# Minibinder mutations against a bacterial CbbQ/NirQ/NorQ/GpvN family protein

The target is a bacterial CbbQ/NirQ/NorQ/GpvN family protein.

Target sequence: MTKEFATAFAQRWVESWNAHDLEKTLSFYSEDFIIETPMALLLYPQSGGTVVGKSEVSKYWAIGLKKNPHLRFELLDVLVGVNSLGIHLFNASSNKKSIELMCFNSDMKVHKSIAIYAE

Starting binder sequence: LPFEKFMRDYYSDLSEDELIEQIIDDLELAIEVLEESDDASEEDIASIALIKEMLEYYRELLERRQNQ

The predicted pose of the binder on its target:
Amino acid sequence: MTKEFATAFAQRWVESWNAHDLEKTLSFYSEDFIIETPMALLLYPQSGGTVVGKSEVSKYWAIGLKKNPHLRFELLDVLVGVNSLGIHLFNASSNKKSIELMCFNSDMKVHKSIAIYAE
Amino acid sequence: LPFEKFMRDYYSDLSEDELIEQIIDDLELAIEVLEESDDASEEDIASIALIKEMLEYYRELLERRQNQ
């Protein structure tokens, strides 16, 4: 994928999260997508850190938004792979940096993502 | 445990008691969202039971630390 596509995608993704619009955010993902995140070890412990599908992920993300009702991401950088990208984020509500790795399917939907947290 | 290590790193500015309080708060939010779900499944029921066991553990831990 191109740097231009990846940058535009990352901007739309961040805007959707900053609007706290779970329906719009879920629209970027395939129906059976997988997220892996250490935060789900606490907020969704039955997942064991991996949440599968729109139903389970929407419950997990609802918990996350309730925990951080002023969530605001700032886009720091975008890294480009063949059918993947990395989004370097700053969360202004928690003062934390993270990386969101995303793998795209043939329909250009995210079918797997991995969240990696900094200090 | 891997989750506790992550939580200590994520909340590195909190004291031990404050970290335990934050864990309790996070687990209580998870129960609230799951209990408010309109599509309560057998998995949701099992998840709530697991989270309640975790809550009992951390609530008892905090109480012991505060009863010095």

None of these binders has been made or tested; all structures and binding effects are computed predictions.

## Phe3→Tyr and Met7→Phe

In the binder's first helix, Phe3 touches target Leu41 and Leu42, and Met7 touches Leu42. What do an added hydroxyl and a new ring do here?

Predicted binding is about the same, so the starting binder remains the current lead. Tyr3 keeps only target Leu41, while Phe7 spreads over Met39, Leu41 and Leu42. This hydrophobic patch seems to accept either arrangement.

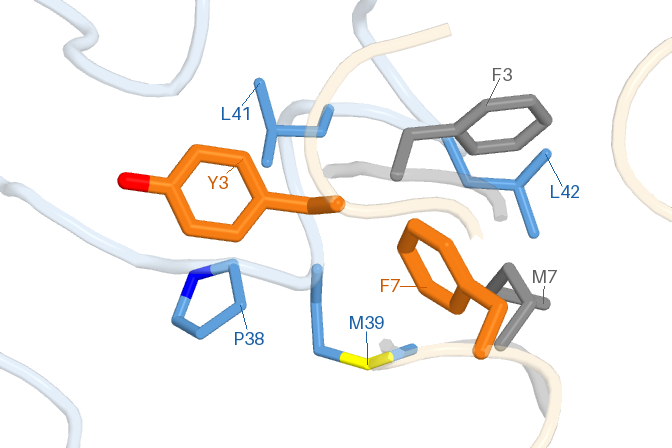
Phe3→Tyr and Met7→Phe beside target Pro38, Met39, Leu41 and Leu42, with old side chains gray, new ones orange and target residues blue. Here and below, any dashes link polar atoms that lie close in one sampled model; only those that persist from model to model count as bonds in the text.

## Leu29→Asp and Ala30→Trp

In the binder's second helix, Leu29 rests against target Lys66 and Lys67, and Ala30 against Ile63. How do an acid and a large ring fare?

The calculation strongly disfavors this mutant and cannot place it reliably on the target. Tryptophan may not fit, or aspartate may remove useful nonpolar packing.

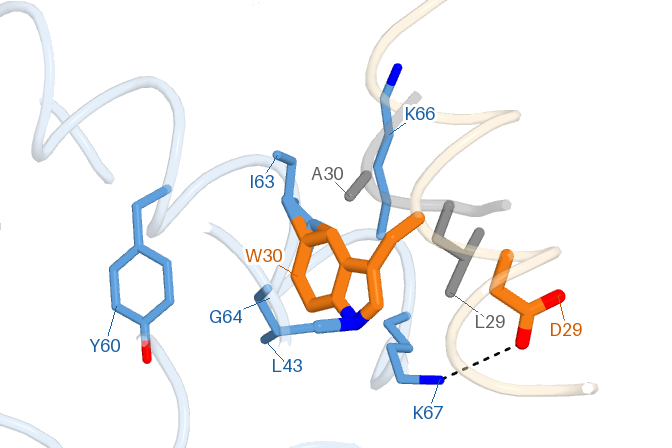
Leu29→Asp and Ala30→Trp near target Leu43, Ile63, Lys66 and Lys67.

## Phe6→Tyr and Tyr11→Glu

Binder Phe6 lies against target Pro38, Met39 and Tyr117, while Tyr11, in the binder's following loop, hydrogen-bonds to target Lys67. What happens when both become more polar?

Predicted binding is much weaker, and no dependable bound structure emerges. Burying a hydroxyl at position 6 or losing the ring at 11 could be responsible.

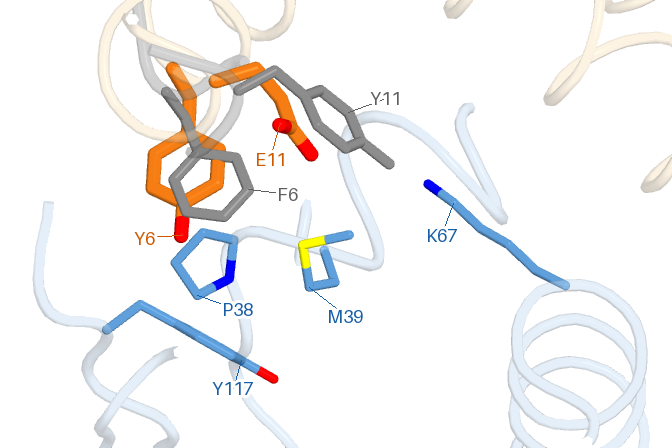
Phe6→Tyr and Tyr11→Glu with target Pro38, Met39, Lys67 and Tyr117.

## Tyr10→Asp

Tyr10, in the binder's first helix, touches target Met39, Lys96 and Tyr117 and has a backbone hydrogen bond to Lys96. How does an acid beside that lysine compare?

The mutation is predicted to impair binding severely, leaving the binder's placement uncertain. The ring probably supplies broad packing that a short, charged side chain cannot replace.

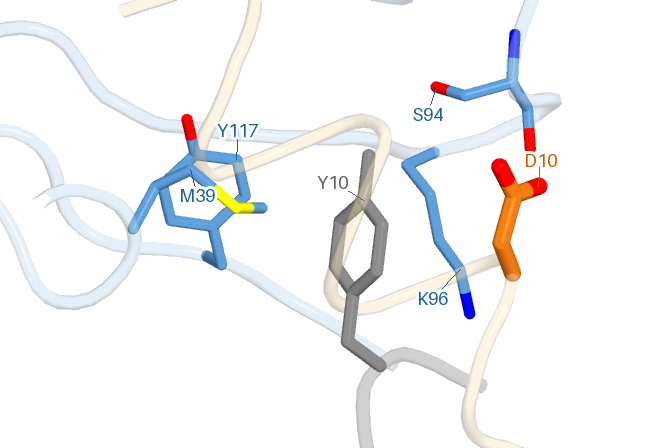
Tyr10→Asp laid onto the earlier design's pose, with target Met39, Ser94, Lys96 and Tyr117.

## Leu34→Ile

Leu34, in the binder's second helix, only grazes target Tyr44, Gln46 and Lys59. Does moving its branch point matter?

The calculation shows no clear preference. Ile34 settles against target Tyr44, and binder Ile23 and Leu29 reach target Leu42 and Ile63, respectively. Added contacts need not mean stronger predicted binding.

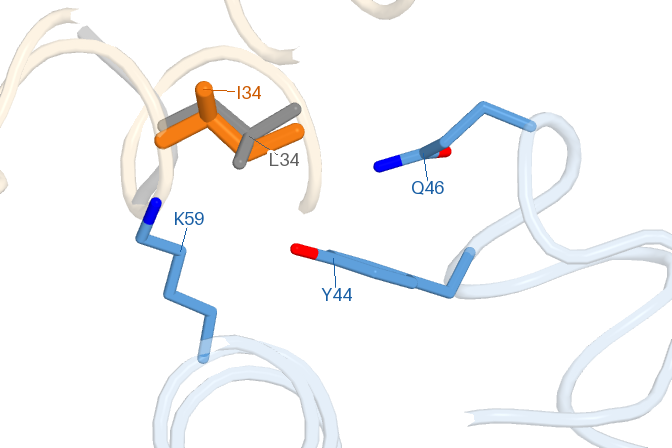
Leu34→Ile beside target Tyr44, Gln46 and Lys59.

## Leu34→Met and Ile51→Leu

Binder Leu34 sits loosely by target Tyr44, and Ile51, in the binder's third helix, touches target Pro45. What comes of reshaping both hydrophobic side chains?

Predicted binding hardly changes. Met34 meets target Tyr44, and Leu51 adds Gln46. The first helix trades contacts, with binder Phe6 and Tyr10 leaving target Tyr117 for Leu42, so gains and losses may cancel.

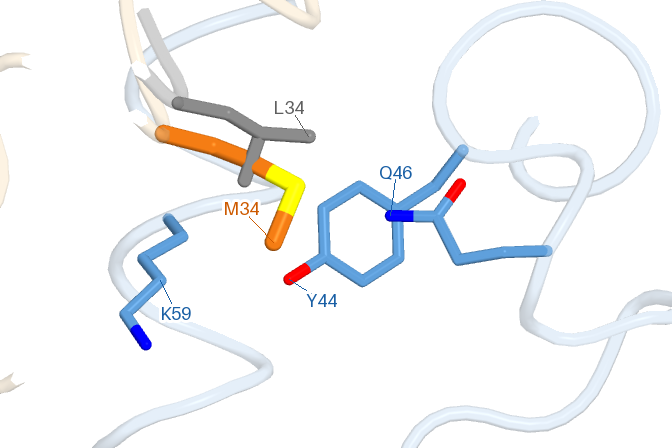
Leu34→Met with target Tyr44, Gln46 and Lys59.

## Leu27→Phe and Glu43→Pro

Binder Leu27 touches target Leu42 from the second helix, while Glu43, in the third, lies near the similarly charged target Glu56. What follows from enlarging one and removing the other's charge?

The mutant is neither favored nor disfavored by the calculation. Phe27 keeps target Leu42, Pro43 makes no lasting contact, and binder Leu50 loses target Pro45. Lost packing may offset any relief of repulsion.

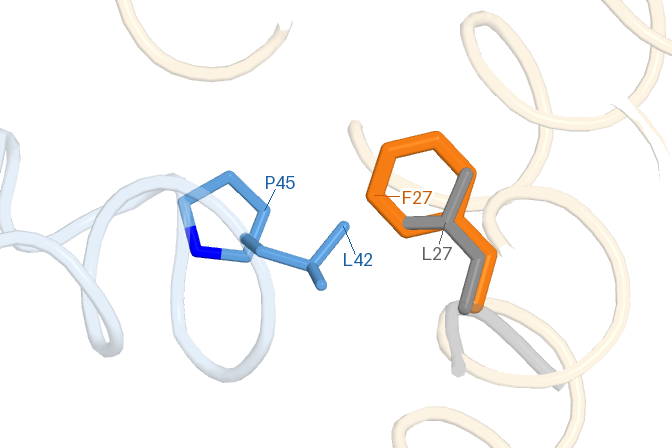
Leu27→Phe near target Leu42 and Pro45.

## Phe3→Tyr and Leu50→Thr

Binder Phe3 touches target Leu41 and Leu42, and Leu50, in the binder's third helix, covers target Pro45 and Gln46. How does a hydroxyl at each position fare?

Predicted binding stays about level. Thr50 retains only target Gln46, but Tyr3 now also reaches Pro45, perhaps compensating for the smaller side chain.

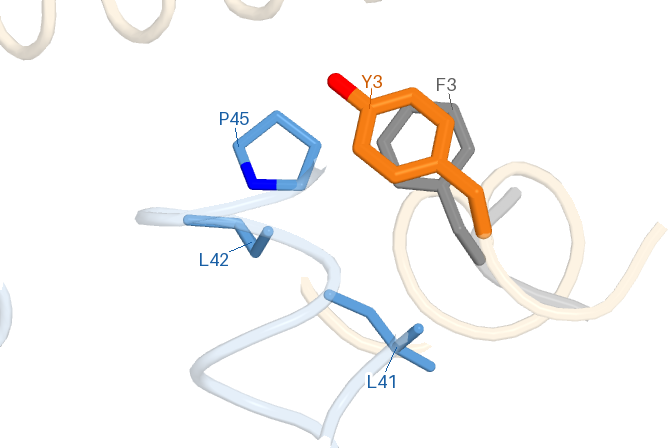
Phe3→Tyr beside target Leu41, Leu42 and Pro45.

## Glu36→Lys and Met54→Leu

Binder Glu36 forms a salt bridge from the second helix to target Lys66, and Met54, in the third, touches target Pro45. What do a charge reversal and a hydrophobic swap do together?

Predicted binding is weaker. Lys36 has no stable partner, while Leu54 still meets target Pro45. A positive charge near target Lys66 is a plausible cause, though leucine's shape may contribute.

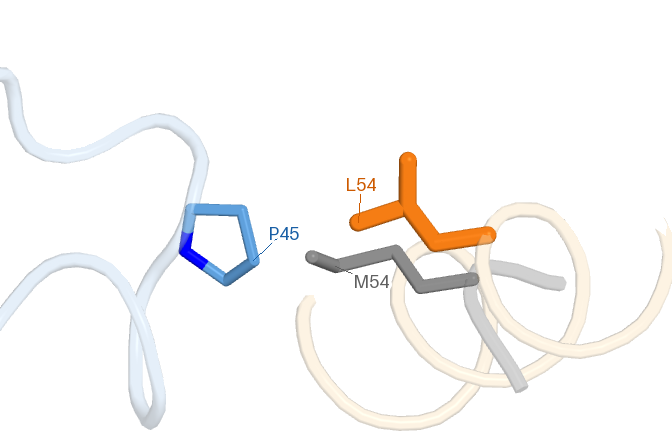
Met54→Leu beside target Pro45.

## Asp39→Gly and Glu43→Tyr

Asp39, in a binder loop, brushes target Ser55 and Lys59, and binder Glu43 sits near target Glu56. What is the effect of a more flexible loop and an aromatic ring?

Predicted binding is essentially unchanged. Tyr43 lies against target Gln46 and Glu56, Gly39 makes no steady contact, and binder Asp9 approaches the like-charged target Glu119. These effects may balance.

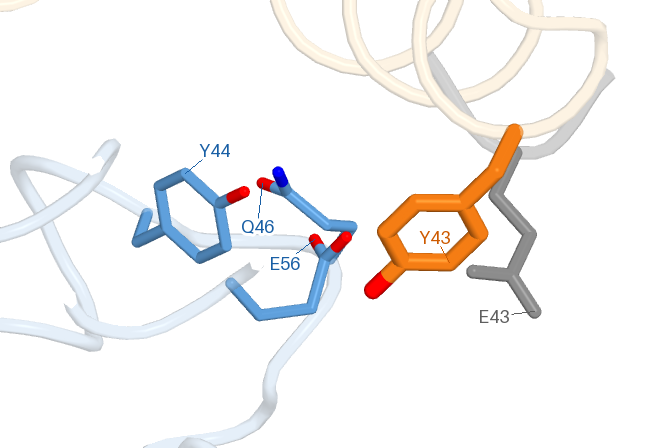
Glu43→Tyr with target Tyr44, Gln46 and Glu56.

## Leu29→Ile

Binder Leu29 lies along target Lys66 and Lys67. How does its isomer, branched closer to the backbone, compare?

Predicted binding is much stronger, and this mutant becomes the current lead. Ile29 touches the same lysines, so its own contacts do not explain the gain. Elsewhere, binder Ala30 reaches target Leu43, binder Leu34 reaches target Ile63, and binder Tyr10 hydrogen-bonds to target Ser94. The binder may seat more snugly, even though its Glu36 salt bridge disappears.

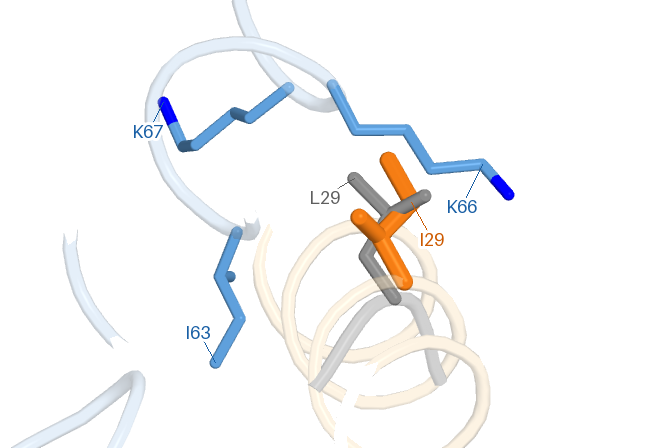
Leu29→Ile beside target Ile63, Lys66 and Lys67.

## Asp39→Gly and Leu50→Ser

In the current lead, Asp39 hydrogen-bonds to target Ser55 and Lys59 and forms a salt bridge with the latter. Binder Leu50 covers target Pro45 and Gln46. What happens when both shrink?

The pair is predicted to impair binding greatly. Neither new residue holds a target contact. Earlier mutants tolerate Gly39 and Thr50, but Asp39 now has more to lose, and serine lacks the contact threonine retains, so either could matter.

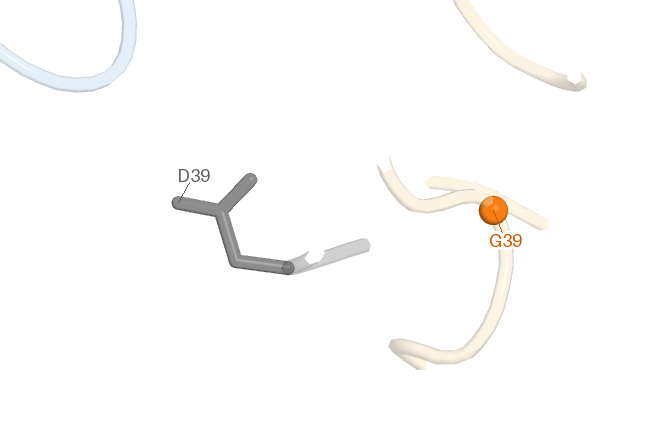
Asp39→Gly, with the old binder laid onto the new pose and no target residue near enough to draw.

## Phe3→His and Glu43→Phe

Binder Phe3 touches target Leu41 and Leu42. Binder Glu43 now contacts target Tyr44, Gln46 and Ser47, hydrogen-bonding to the Ser47 backbone, and remains near Glu56. How do histidine and phenylalanine fare?

The calculation favors this mutant, which becomes the current lead. His3 keeps both leucines, and Phe43 lies across target Tyr44, Gln46, Ser47 and Glu56. Replacing repulsion with packing is a likely reason, but the mutations are not separated, and the earlier Tyr43 mutant shows no net gain.

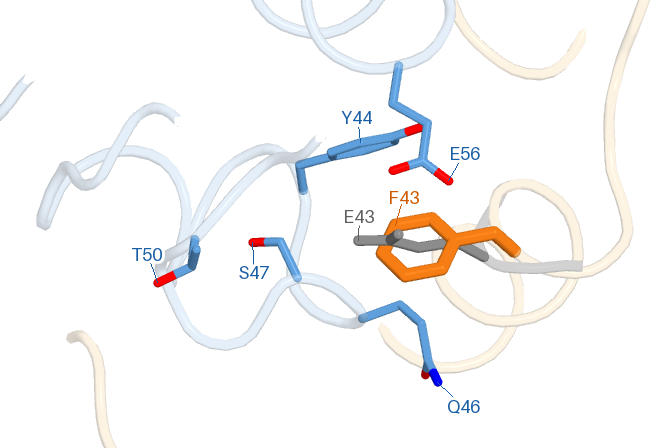
Glu43→Phe among target Tyr44, Gln46, Ser47, Thr50 and Glu56.

## Asp26→Ser

Asp26, in the binder's second helix, sits against target Leu42 and Lys67. What does a smaller, neutral side chain do there?

Predicted binding is far weaker. Ser26 still touches target Leu42 and hydrogen-bonds to Lys67, but binder His3 loses target Leu42 and binder Met7 loses target Met39. A neutral hydrogen bond probably cannot replace a negative charge beside this lysine.

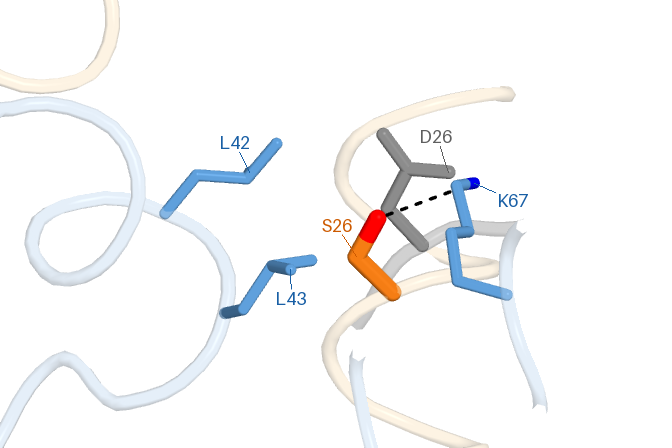
Asp26→Ser near target Leu42, Leu43 and Lys67.

## His3→Tyr and Met7→Phe

Binder His3 touches target Leu41 and Leu42, and binder Met7 touches target Met39 and Leu42. Do bulkier aromatic side chains make a difference in the current lead?

Predicted binding is much the same. Tyr3 and Phe7 keep those partners, again suggesting that this patch accepts several shapes.

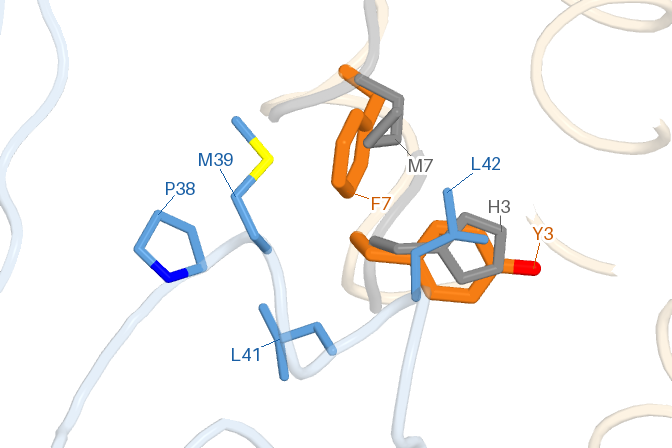
His3→Tyr and Met7→Phe with target Pro38, Met39, Leu41 and Leu42.

## Ser41→Gln and Phe43→Arg

Ser41, in a binder loop, skims target Lys59, while binder Phe43 covers target Tyr44, Gln46, Ser47 and Glu56. What comes of a longer loop side chain and a positive charge near that glutamate?

The mutant is disfavored by the calculation. Arg43 only grazes target Glu56, and Gln41 scarcely reaches Ser55 and Lys59. The likely cost is losing the ring's packing without gaining a salt bridge.

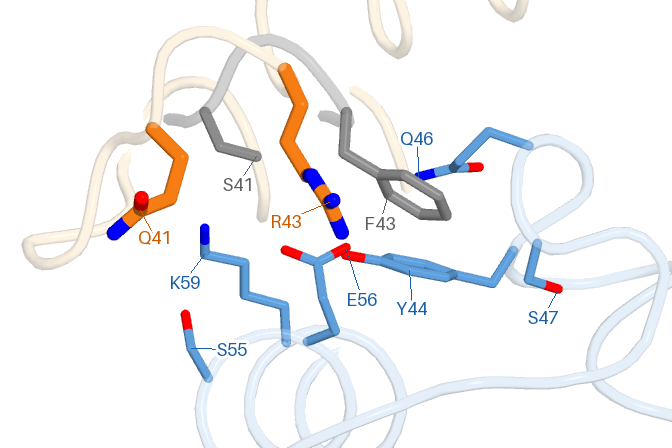
Ser41→Gln and Phe43→Arg near target Tyr44, Gln46, Ser47, Ser55, Glu56 and Lys59.

## Ile23→Phe and Ala30→Tyr

On the binder's second helix, Ile23 lightly touches target Leu42, and Ala30 sits against target Leu43 and Ile63. What happens with rings at both positions?

Predicted binding is much weaker. Phe23 meets target Leu42, and Tyr30 reaches Tyr44, Pro45, Gln46 and Ile63, hydrogen-bonding to Gln46, while binder His3 and Met7 lose contacts. Together with the Trp30 mutant, this suggests that bulk at position 30 disturbs the fit, although neither mutant isolates it.

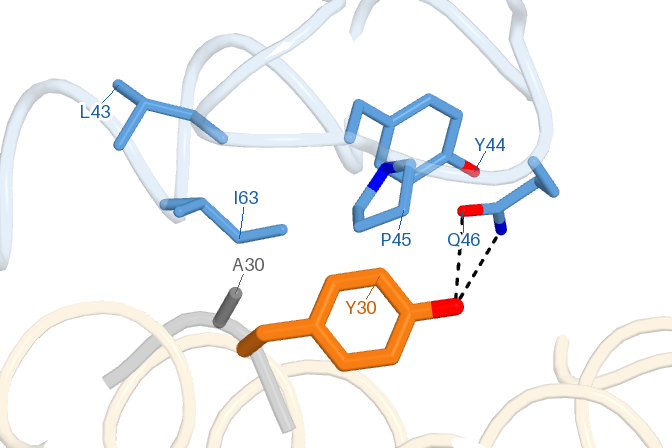
Ala30→Tyr among target Leu43, Tyr44, Pro45, Gln46 and Ile63.

## Ile51→Ser and Met54→Tyr

Binder Ile51 and Met54 both touch target Pro45. What results from shrinking the first and making the second aromatic?

The pair is predicted to improve binding, and this mutant becomes the current lead. Tyr54 rests on target Pro45, which Ser51 now hardly reaches. Binder Ile23 and Ser47 gain packing on target Leu42 and Gln46, respectively. Aromatic rings often stack well on proline, and serine may make room, but neither mutation can be credited alone.

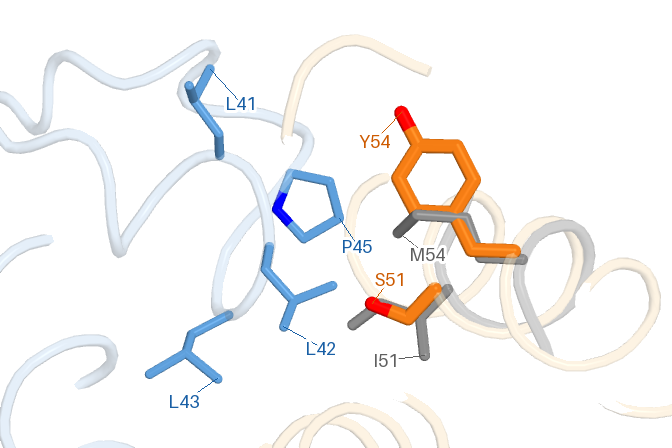
Ile51→Ser and Met54→Tyr beside target Leu41, Leu42, Leu43 and Pro45.

## Asp26→Arg and Ser47→Asp

Binder Asp26 touches target Leu42 and Leu43 and forms a salt bridge with Lys67. Binder Ser47 touches target Tyr44 and Gln46, hydrogen-bonding to the latter's backbone. How do a reversed charge and a new acid fare?

The calculation heavily disfavors them. Arg26 adds target Met39 but brings a positive charge beside Lys67, which loses its hydrogen bond with binder Tyr11. Asp47 keeps serine's contacts and adds target Pro45. As with Ser26, losing the acid at position 26 is the likelier cause.

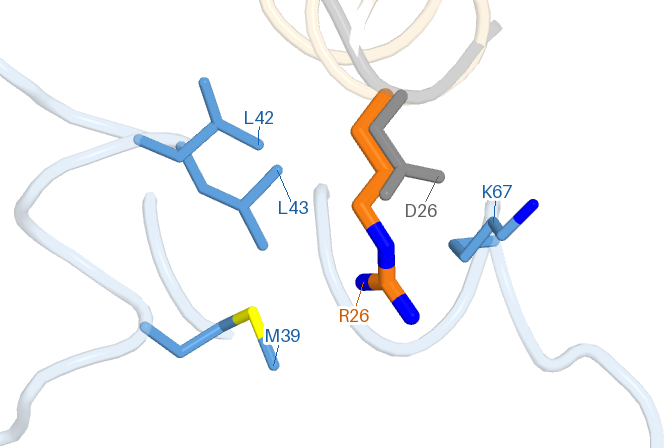
Asp26→Arg with target Met39, Leu42, Leu43 and Lys67.

## The final design and what the target wants

The best design overall carries Phe3→His, Leu29→Ile, Glu43→Phe, Ile51→Ser and Met54→Tyr. Its predicted binding is much stronger than the starting binder's, and its interface is modelled with confidence.

Final binder sequence: LPHEKFMRDYYSDLSEDELIEQIIDDLEIAIEVLEESDDASEFDIASIALSKEYLEYYRELLERRQNQ

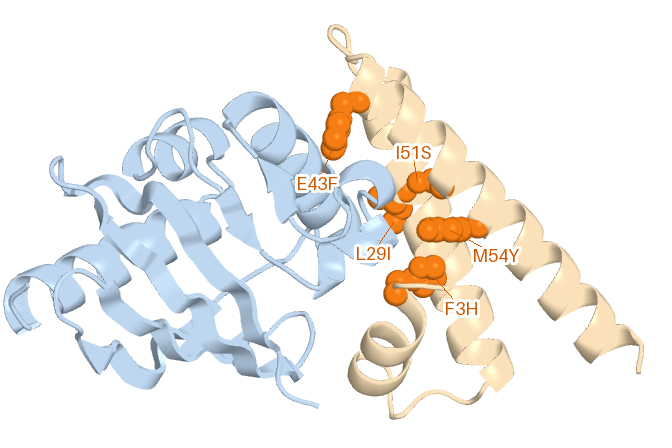
The final complex, with the target pale blue, the binder pale orange and side chains that differ from the start as orange spheres.

On the binder's first helix, the predictions favor keeping aromatic Phe6 and Tyr10 against target Met39 and Tyr117, with the neighboring Tyr11 hydrogen-bonded to target Lys67. Positions 3 and 7 accept several sizable side chains.

On the second helix, they favor an acid at 26 beside target Lys67, isoleucine at 29 along target Lys66 and Lys67, and small Ala30 against target Leu43 and Ile63. Binder Val33 and Leu34 complete the nonpolar cover of target Ile63.

Further along, they favor Asp39 paired with target Lys59, phenylalanine at 43 over target Tyr44 and Gln46, and Leu50 and Tyr54 around target Pro45, with serine at 51.

The calculations argue against aspartate at 10 and against removing the acid at 26. From paired mutations, and so less certainly, they also disfavor large rings at 30, positive charges at 36 or 43, and stripping the contacts from 39 and 50 together.